Substitutions in an antibody against tobacco glutathione S-transferase PARB

The surface this antibody covers combines a loop carrying proline and methionine, the edge of a beta strand, and neighbouring stretches of helix. It belongs to the N-terminal domain of glutathione S-transferase PARB from Nicotiana tabacum. All structures and effects described here come from computer prediction, and none has been measured.

The target sequence: MAIKVHGSPMSTATMRVAACLIEKELDFEFVPVDMASGEHKKHPYLSLNPFGQVPAFEDGDLKLFESRAITQYIAHVYADNG

The starting antibody variable domains: VH: QVQLQESGPGLVKPSETLSLTCTVSGFSISDHNAHWVRQAPGKGLEWLGVIQSDGNTRYNTPFTSRLTISVDTSKNQFSLKLSSVTAADTAVYYCARETFYDFDHWGQGTLVTVSS VL: EIVLTQSPDFQSVTPKEKVTITCRASQSVANLLHWYQQKPDQSPKLLIKHVKILESGIPSRFSGSGSGTDFTLTINSLEAEDAATYYCQQSLSLPYTFGQGTKLEIK

Computed backbone of the complex, before any changes:
């Protein structure tokens, strides 16, 4: 099962999710989103975040977006990590 | 062909402003993030800052009060100004293009010496 | 900020040997770790992006591995043209940072 974070290192919202995962000592893959070309505003990215924003999050088949929803999910599901 | 080329004065007096221009070709600067990196003689690489495709800038912490990065999209150029320079600012200055959070193309670099 | 520490600082090697360079991050950088080669009086050149993906035109004798905090660049059979300084760089967290460099020389 692989955790993936789609976003940008220059995004505060993306880095909030990354920090949460690092604090929980969870392995994840960072999937860069080309914000310069507008990838976040187009399909297929919109299937991950229909508001066209970063970040988006995957945990296996589960897909989430909005950084506060993502951090609440991580805190709940991985409460015993860390 | 993707190319970046730094230009500007090679000698700058202490306390003055270092000013460099990066001219790019083979891509539109409005489609990429553009970075400045420097290397003091015999030393490692130091990231200075970025101007993003939307015009927003982010600077490395020691430079936030002295560094300005700007872009001229009509000339396909971006620039660096570093104020109040000292001998510690002597370095080769590189401009670099970012694709997917790595620096895939670099300019040739230009040595700037800060000396009386 | 994230500190990248490379090992060794310097290595003198014989052609055809396998060379391993390590990069250790002070905190996780996920898979946003890249390797650059810099020959004397030249600009850095991207070798490997995102830990293990070879940039176009880079010989297959170069490979990368690792995750999180511990990363390795391997040159499987060293060629004389590989004499250079090698840098790792992370792009997970601003400011972007580079390792201090590893200089390889050919005996």
């Amino acid at each position: 099962m692989a955790i993936k974070v789609h976003g940008s290192p220059m995004s505060t919202a993306t880095m909030r999710v990354a920090a949460c995962l690092i604090e929980k000592e969870l392995d994840f893959e960072f999937v860069p989103v080309d914000m310069a070309s507008g990838e976040h505003k187009k399909h297929p990215y919109l299937s991950l975040n229909p508001f066209g924003q970063v970040p988006a999050f995957e945990d296996g088949d589960l897909k989430l977006f909005e950084s506060r929803a993502i951090t609440q999910y991580i805190a709940h599901v991985y409460a015993d990590n860390g | 062909q993707v190319q970046l080329q730094e230009s500007g004065p090679g000698l700058v007096k202490p306390s003055e402003t270092l000013s460099l221009t990066c001219t790019v070709s083979g891509f539109s600067i409005s489609d990429h993030n553009a970075h400045w990196v420097r290397q003091a003689p015999g030393k490692g690489l130091e990231w200075l800052g970025v101007i993003q495709s939307d015009g927003n800038t982010r600077y490395n912490t020691p430079f936030t009060s002295r560094l300005t990065i700007s872009v001229d999209t009509s000339k396909n150029q971006f620039s660096l100004k570093l104020s109040s320079v000292t001998a510690a600012d002597t370095a080769v200055y590189y401009c670099a293009r970012e694709t997917f959070y790595d620096f895939d193309h670099w300019g040739q670099g230009t040595l700037v010496t800060v000396s009386s | 900020e994230i500190v990248l520490t490379q090992s060794p600082d310097f290595q003198s090697v014989t052609p055809k040997e396998k060379v391993t360079i390590t990069c250790r991050a002070s905190q996780s950088v996920a898979n946003l770790l890249h390797w650059y080669q810099q020959k004397p009086d030249q600009s850095p050149k991207l070798l490997i992006k995102h830990v293990k993906i070879l940039e176009s035109g880079i010989p297959s004798r170069f490979s990368g591995s690792g995750s999180g905090t511990d990363f390795t660049l391997t040159i499987n059979s060293l060629e004389a043209e590989d004499a250079a300084t090698y840098y790792c760089q992370q792009s997970l967290s601003l400011p972007y940072t580079f390792g201090q460099g590893t200089k390889l020389e050919i005996k």

Numbering is sequential along each chain and follows no antibody scheme. Antibody residues are marked heavy-chain or light-chain, and all others belong to the target. Each round is compared with the baseline, the best design so far.

At the start, light-chain CDR1 lies along target F28 and F30, light-chain CDR3 touches M10, M15 and F30, and heavy-chain CDR2 meets M10 and A36. Heavy-chain CDR3 reaches target G7 to P9 and P32 to D34.

Round 1. Heavy-chain F100, in CDR3, rests against target D34. What follows from F to Q at position 100?

Result: Computed binding goes up sharply, and this variant becomes the baseline. The glutamine contacts target P32, and heavy-chain Y101 gains a hydrogen bond to target S8, although some contacts with M10 and V33 are lost. A flexible polar side chain probably suits the space beside an aspartate better than a phenyl ring does.

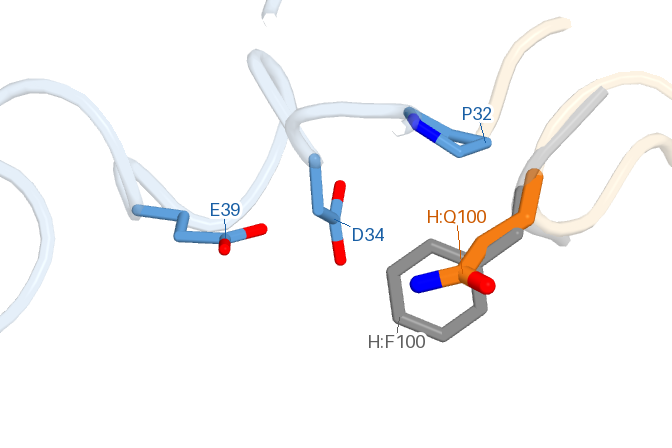
F to Q at heavy-chain position 100, with the old side chain in gray, the new one in orange, and target P32, D34 and E39 in blue. The close-ups each come from a single predicted structure, whose polar contacts are dashed; some don't hold up in repeat predictions, and the text doesn't count them.

Round 2. Heavy-chain D102, also in CDR3, has no lasting contact with the target. What does D to Y at position 102 do?

Result: Computed binding stays about level, and the baseline is kept. The tyrosine finds no steady partner either, which may be why exchanging a charge for a ring matters so little.

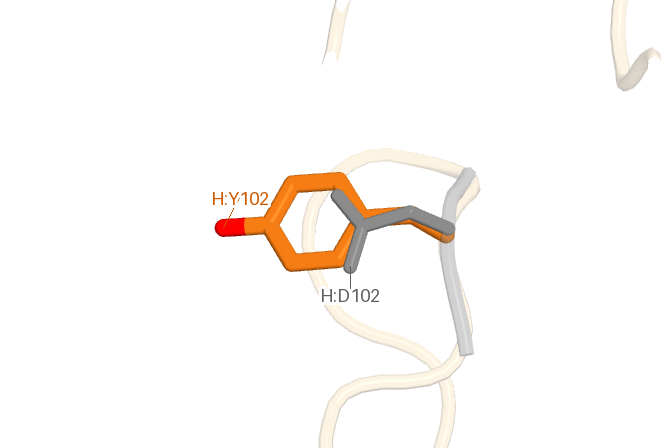
D to Y at heavy-chain position 102, with no target residue near enough to be drawn.

Round 3. In CDR2, heavy-chain S53 touches target A36. How does S to R at position 53 fare?

Result: Computed binding goes down, so the serine stays. Arginine touches the same alanine and gains nothing else. A long, charged side chain may be costly to hold there without a salt bridge, though the contacts do not settle the cause.

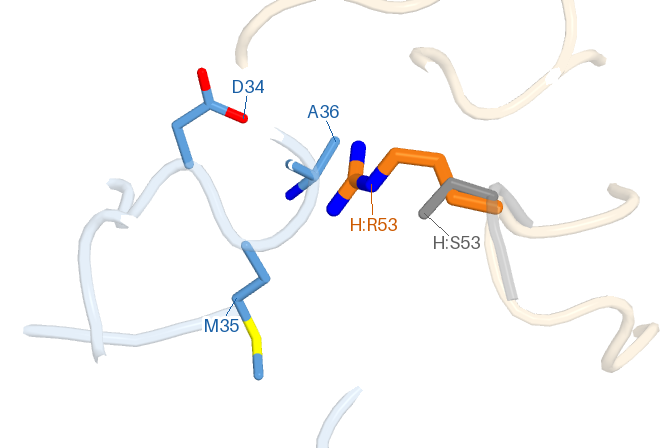
S to R at heavy-chain position 53, beside target D34, M35 and A36.

Round 4. Heavy-chain H32, in CDR1, grazes target A36, while light-chain H50, in CDR2, lies against target P32. What happens with H to V at both heavy-chain position 32 and light-chain position 50?

Result: The pair sends computed binding steeply down and is dropped. Neither valine holds a target contact. Heavy-chain Q100 also leaves target P32, while heavy-chain Y101 trades its hydrogen bond to S8 for one to the G7 backbone. Valine may be too short to cover the proline, but the effects of the two substitutions cannot be separated.

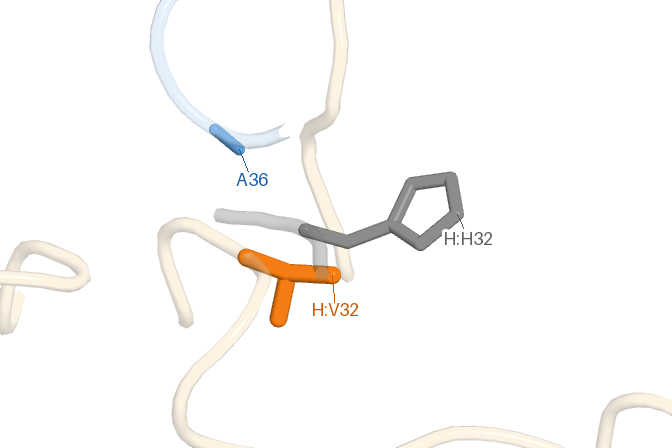
H to V at heavy-chain position 32, with target A36.

Round 5. Light-chain L32, in CDR1, sits against target F30. What is the effect of L to I at position 32?

Result: Computed binding goes down, and leucine is retained. Isoleucine still meets target F30, and light-chain L94 regains M10, but heavy-chain Q100 loses P32. Branching closer to the backbone may disturb the local fit even though the size is unchanged.

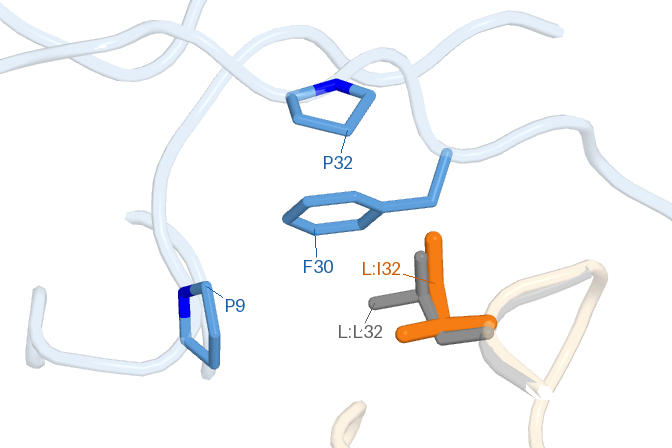
L to I at light-chain position 32, among target P9, F30 and P32.

Round 6. Light-chain N31, in CDR1, contacts target E29 and F30 and forms a hydrogen bond with the F30 backbone. What comes of N to L at position 31?

Result: Computed binding goes far down, and the baseline stands. The antibody can no longer be placed reliably on the target, so no new contacts can be described. Leucine is close to asparagine in size but lacks its amide, which suggests that the hydrogen bond to the strand edge helps fix the antibody's position.

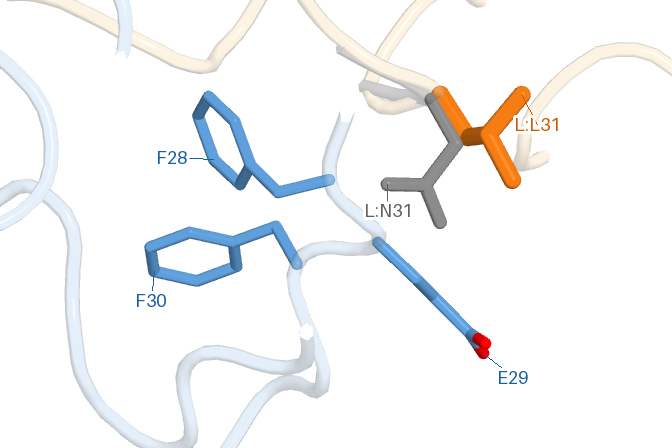
N to L at light-chain position 31, overlaid on the baseline's pose beside target F28, E29 and F30.

Round 7. Heavy-chain Q100 touches target P32, and light-chain N31 bonds to the target strand. What if Q to V at heavy-chain position 100 is combined with N to M at light-chain position 31?

Result: Computed binding goes down heavily, and neither substitution is kept. The predicted arrangement of the complex is uncertain. Methionine cannot replace the amide's hydrogen bonding, a plausible cause, although the valine may contribute too.

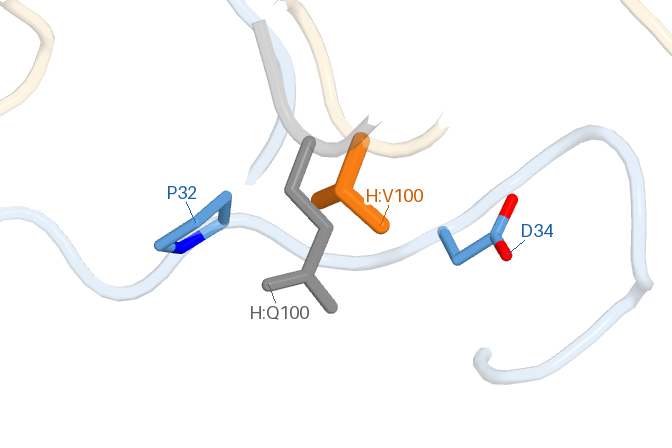
Q to V at heavy-chain position 100, near target P32 and D34.

Round 8. Light-chain H50 rests on target P32. How does the design respond to H to W at position 50?

Result: Tryptophan takes computed binding a long way down, leaving no dependable placement, and histidine stays. Aromatic rings often stack well on proline, but this double ring may be too large for the available space.

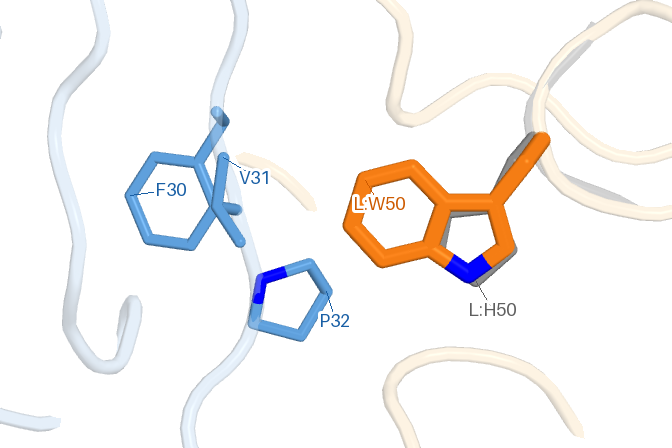
H to W at light-chain position 50, superimposed on the baseline's pose with target F30, V31 and P32.

Round 9. Light-chain L32 makes a nonpolar contact with target F30. What does L to H at position 32 bring?

Result: Computed binding goes down sharply, and the baseline is unchanged. The prediction settles on no trustworthy complex. Taken with the isoleucine variant, this suggests that the site favors both the hydrophobicity and the particular shape of leucine.

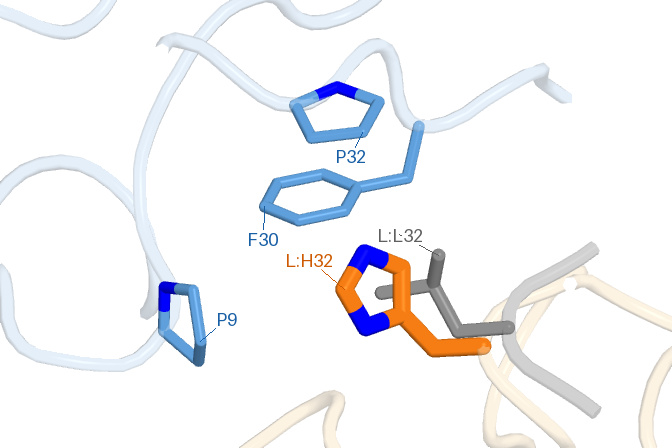
L to H at light-chain position 32, with target P9, F30 and P32.

Round 10. In CDR1, light-chain A30 touches target F28, and light-chain N31 holds E29 and F30. What happens with A to V at position 30 together with N to F at position 31?

Result: Computed binding goes down by a wide margin, and both are discarded. Where the antibody sits becomes unclear. Loss of the amide is again a likely factor, though added bulk at either position could also interfere.

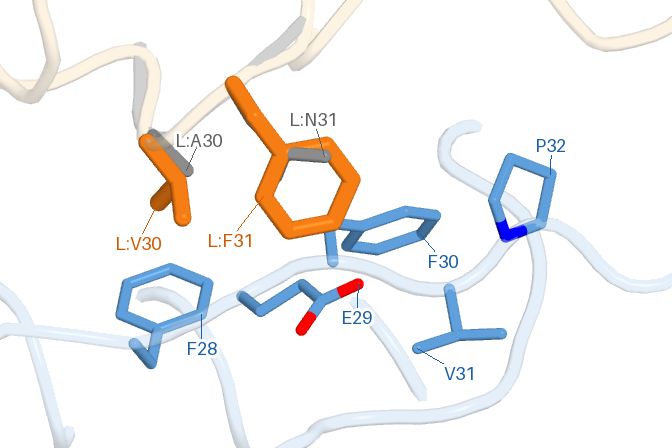
A to V at light-chain position 30 and N to F at position 31, laid over the baseline's pose along target F28 to P32.

Round 11. Light-chain Y96, in CDR3, only brushes target P9 and M10. What follows from Y to W at position 96?

Result: Computed binding goes up, and the tryptophan joins the baseline. It presses against target M10, as light-chain L94 now does again. Heavy-chain R58 and Y101 recover hydrogen bonds to the backbones of target M10 and G7, respectively. The larger ring probably fills a gap beside the methionine and steadies the surrounding contacts.

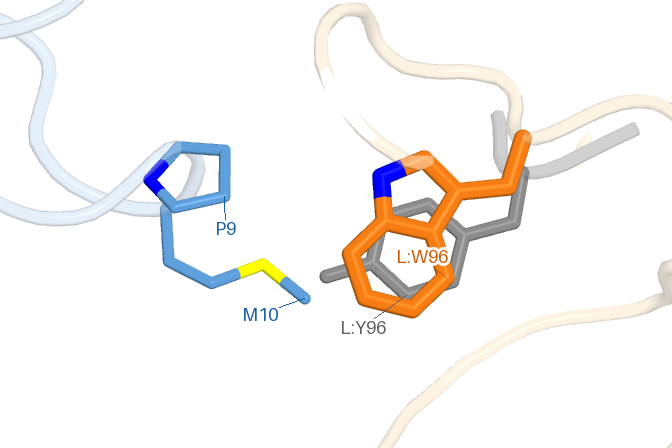
Y to W at light-chain position 96, next to target P9 and M10.

Round 12. Light-chain N31 bonds to target F30, and light-chain L92, in CDR3, touches M15 and F30. How does N to L at position 31 fare alongside L to W at position 92?

Result: Together they drive computed binding far down, and neither is carried forward. The tryptophan spreads over target M15, A18, F28 and F30, but the new leucine has no stable contact, and light-chain A30 loses F28. Since this leucine is very damaging alone, it could account for the drop. The tryptophan's own effect remains unknown.

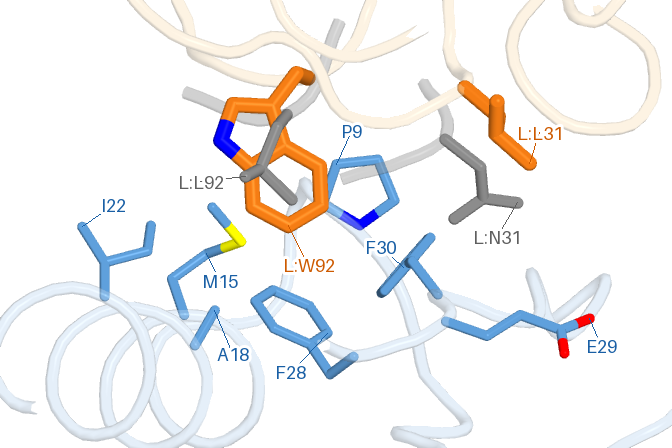
L to W at light-chain position 92 and N to L at position 31, with target residues including M15, A18, F28 and F30.

Round 13. Light-chain A30 lies against target F28. What does A to L at position 30 do?

Result: Computed binding is essentially unchanged, so alanine remains. The leucine contacts target F30 instead, and the antibody shifts. Heavy-chain S53 and Q100 gain hydrogen bonds to the target's A36 backbone and E39, respectively, while heavy-chain V50, Q52 and R58 all let go of M10. The gains and losses appear to cancel.

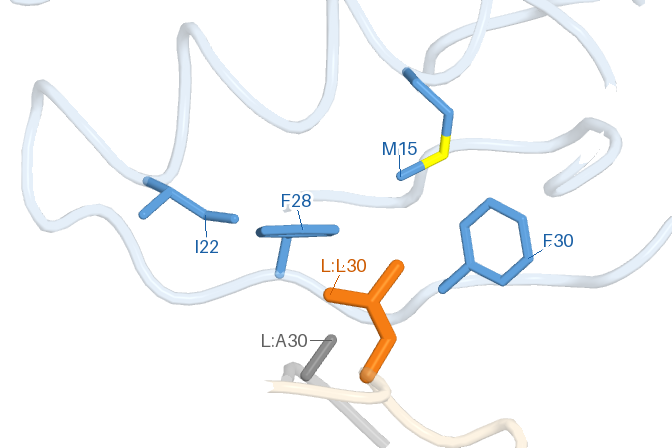
A to L at light-chain position 30, with target M15, I22, F28 and F30.

Round 14. Heavy-chain Y101 forms hydrogen bonds with target S8 and the backbones of G7 and V33, and lies against S8, P9 and P32. Light-chain S93 just reaches target M15. What comes of changing both CDR3 loops, with Y to T at heavy-chain position 101 and S to W at light-chain position 93?

Result: Computed binding goes up, and both substitutions enter the baseline. Threonine keeps contact with the two prolines but makes none of the tyrosine's hydrogen bonds. Tryptophan covers target M15, A19 and I22, and light-chain S28 regains I22. Burying this nonpolar helix face may outweigh the lost bonds, but neither substitution is tested alone, so the gain belongs to the pair.

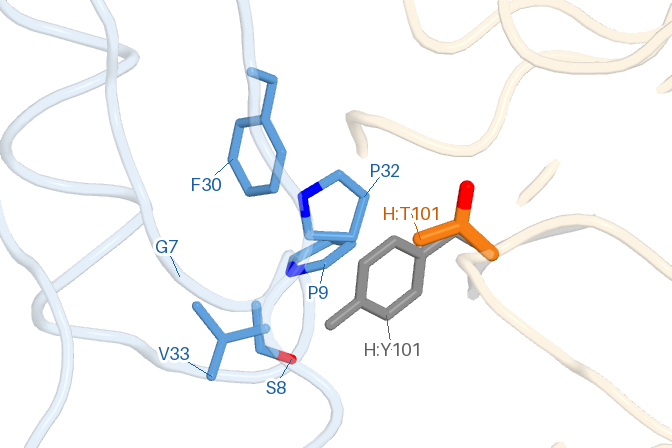
Y to T at heavy-chain position 101, with target G7, S8, P9, F30, P32 and V33.

Round 15. Heavy-chain H32 skims target A36, and light-chain N31 holds E29 and F30. What is the effect of H to W at heavy-chain position 32 with N to Y at light-chain position 31?

Result: Computed binding goes steeply down, and the baseline holds. The tryptophan still hardly reaches target A36. The tyrosine touches E29 but loses F30 and the backbone hydrogen bond, which again points to the asparagine without ruling out a cost from the other substitution.

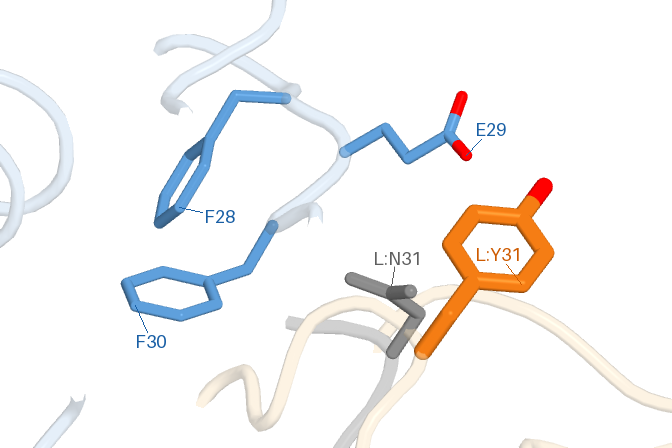
N to Y at light-chain position 31, beside target F28, E29 and F30.

The best design overall is the one from round 14, with computed binding far above that of the start. It carries F to Q at heavy-chain position 100, Y to T at heavy-chain position 101, S to W at light-chain position 93 and Y to W at light-chain position 96, and its interface is predicted with confidence.

Its sequence: VH: QVQLQESGPGLVKPSETLSLTCTVSGFSISDHNAHWVRQAPGKGLEWLGVIQSDGNTRYNTPFTSRLTISVDTSKNQFSLKLSSVTAADTAVYYCARETQTDFDHWGQGTLVTVSS VL: EIVLTQSPDFQSVTPKEKVTITCRASQSVANLLHWYQQKPDQSPKLLIKHVKILESGIPSRFSGSGSGTDFTLTINSLEAEDAATYYCQQSLWLPWTFGQGTKLEIK

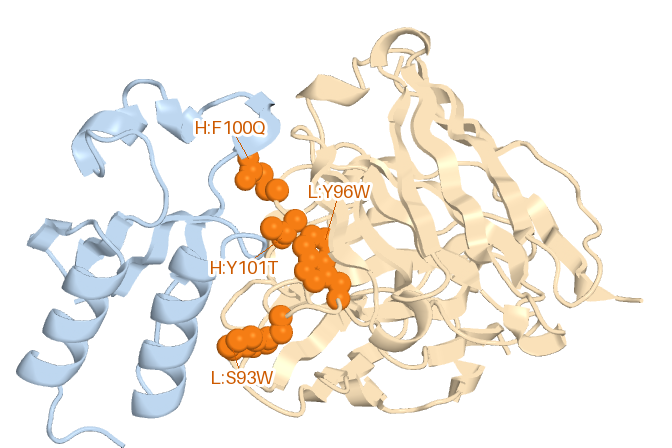
The final complex, with the target in pale blue, the antibody in pale orange, and side chains that differ from the start as orange spheres.

Along the target strand, the predictions favor a precise fit: asparagine at light-chain position 31 to bond with the F30 backbone, leucine at light-chain position 32 against F30, and histidine at light-chain position 50 against P32. Every variant lacking that asparagine fares much worse, and the replacements tried at the other two positions are also best avoided.

On the target's nonpolar loop and helix, the predictions favor broad side chains where contact is otherwise marginal. Tryptophan at light-chain position 96 joins light-chain L94 and heavy-chain V50, Q52 and R58 around target M10. Tryptophan at light-chain position 93 covers M15, A19 and I22, and is favored in combination with threonine at heavy-chain position 101. Near target P32 and D34, heavy-chain position 100 does better with glutamine than phenylalanine, and beside A36, heavy-chain position 53 does better with a small serine than with arginine. Extra bulk at heavy-chain position 102 or light-chain position 30 brings no predicted benefit.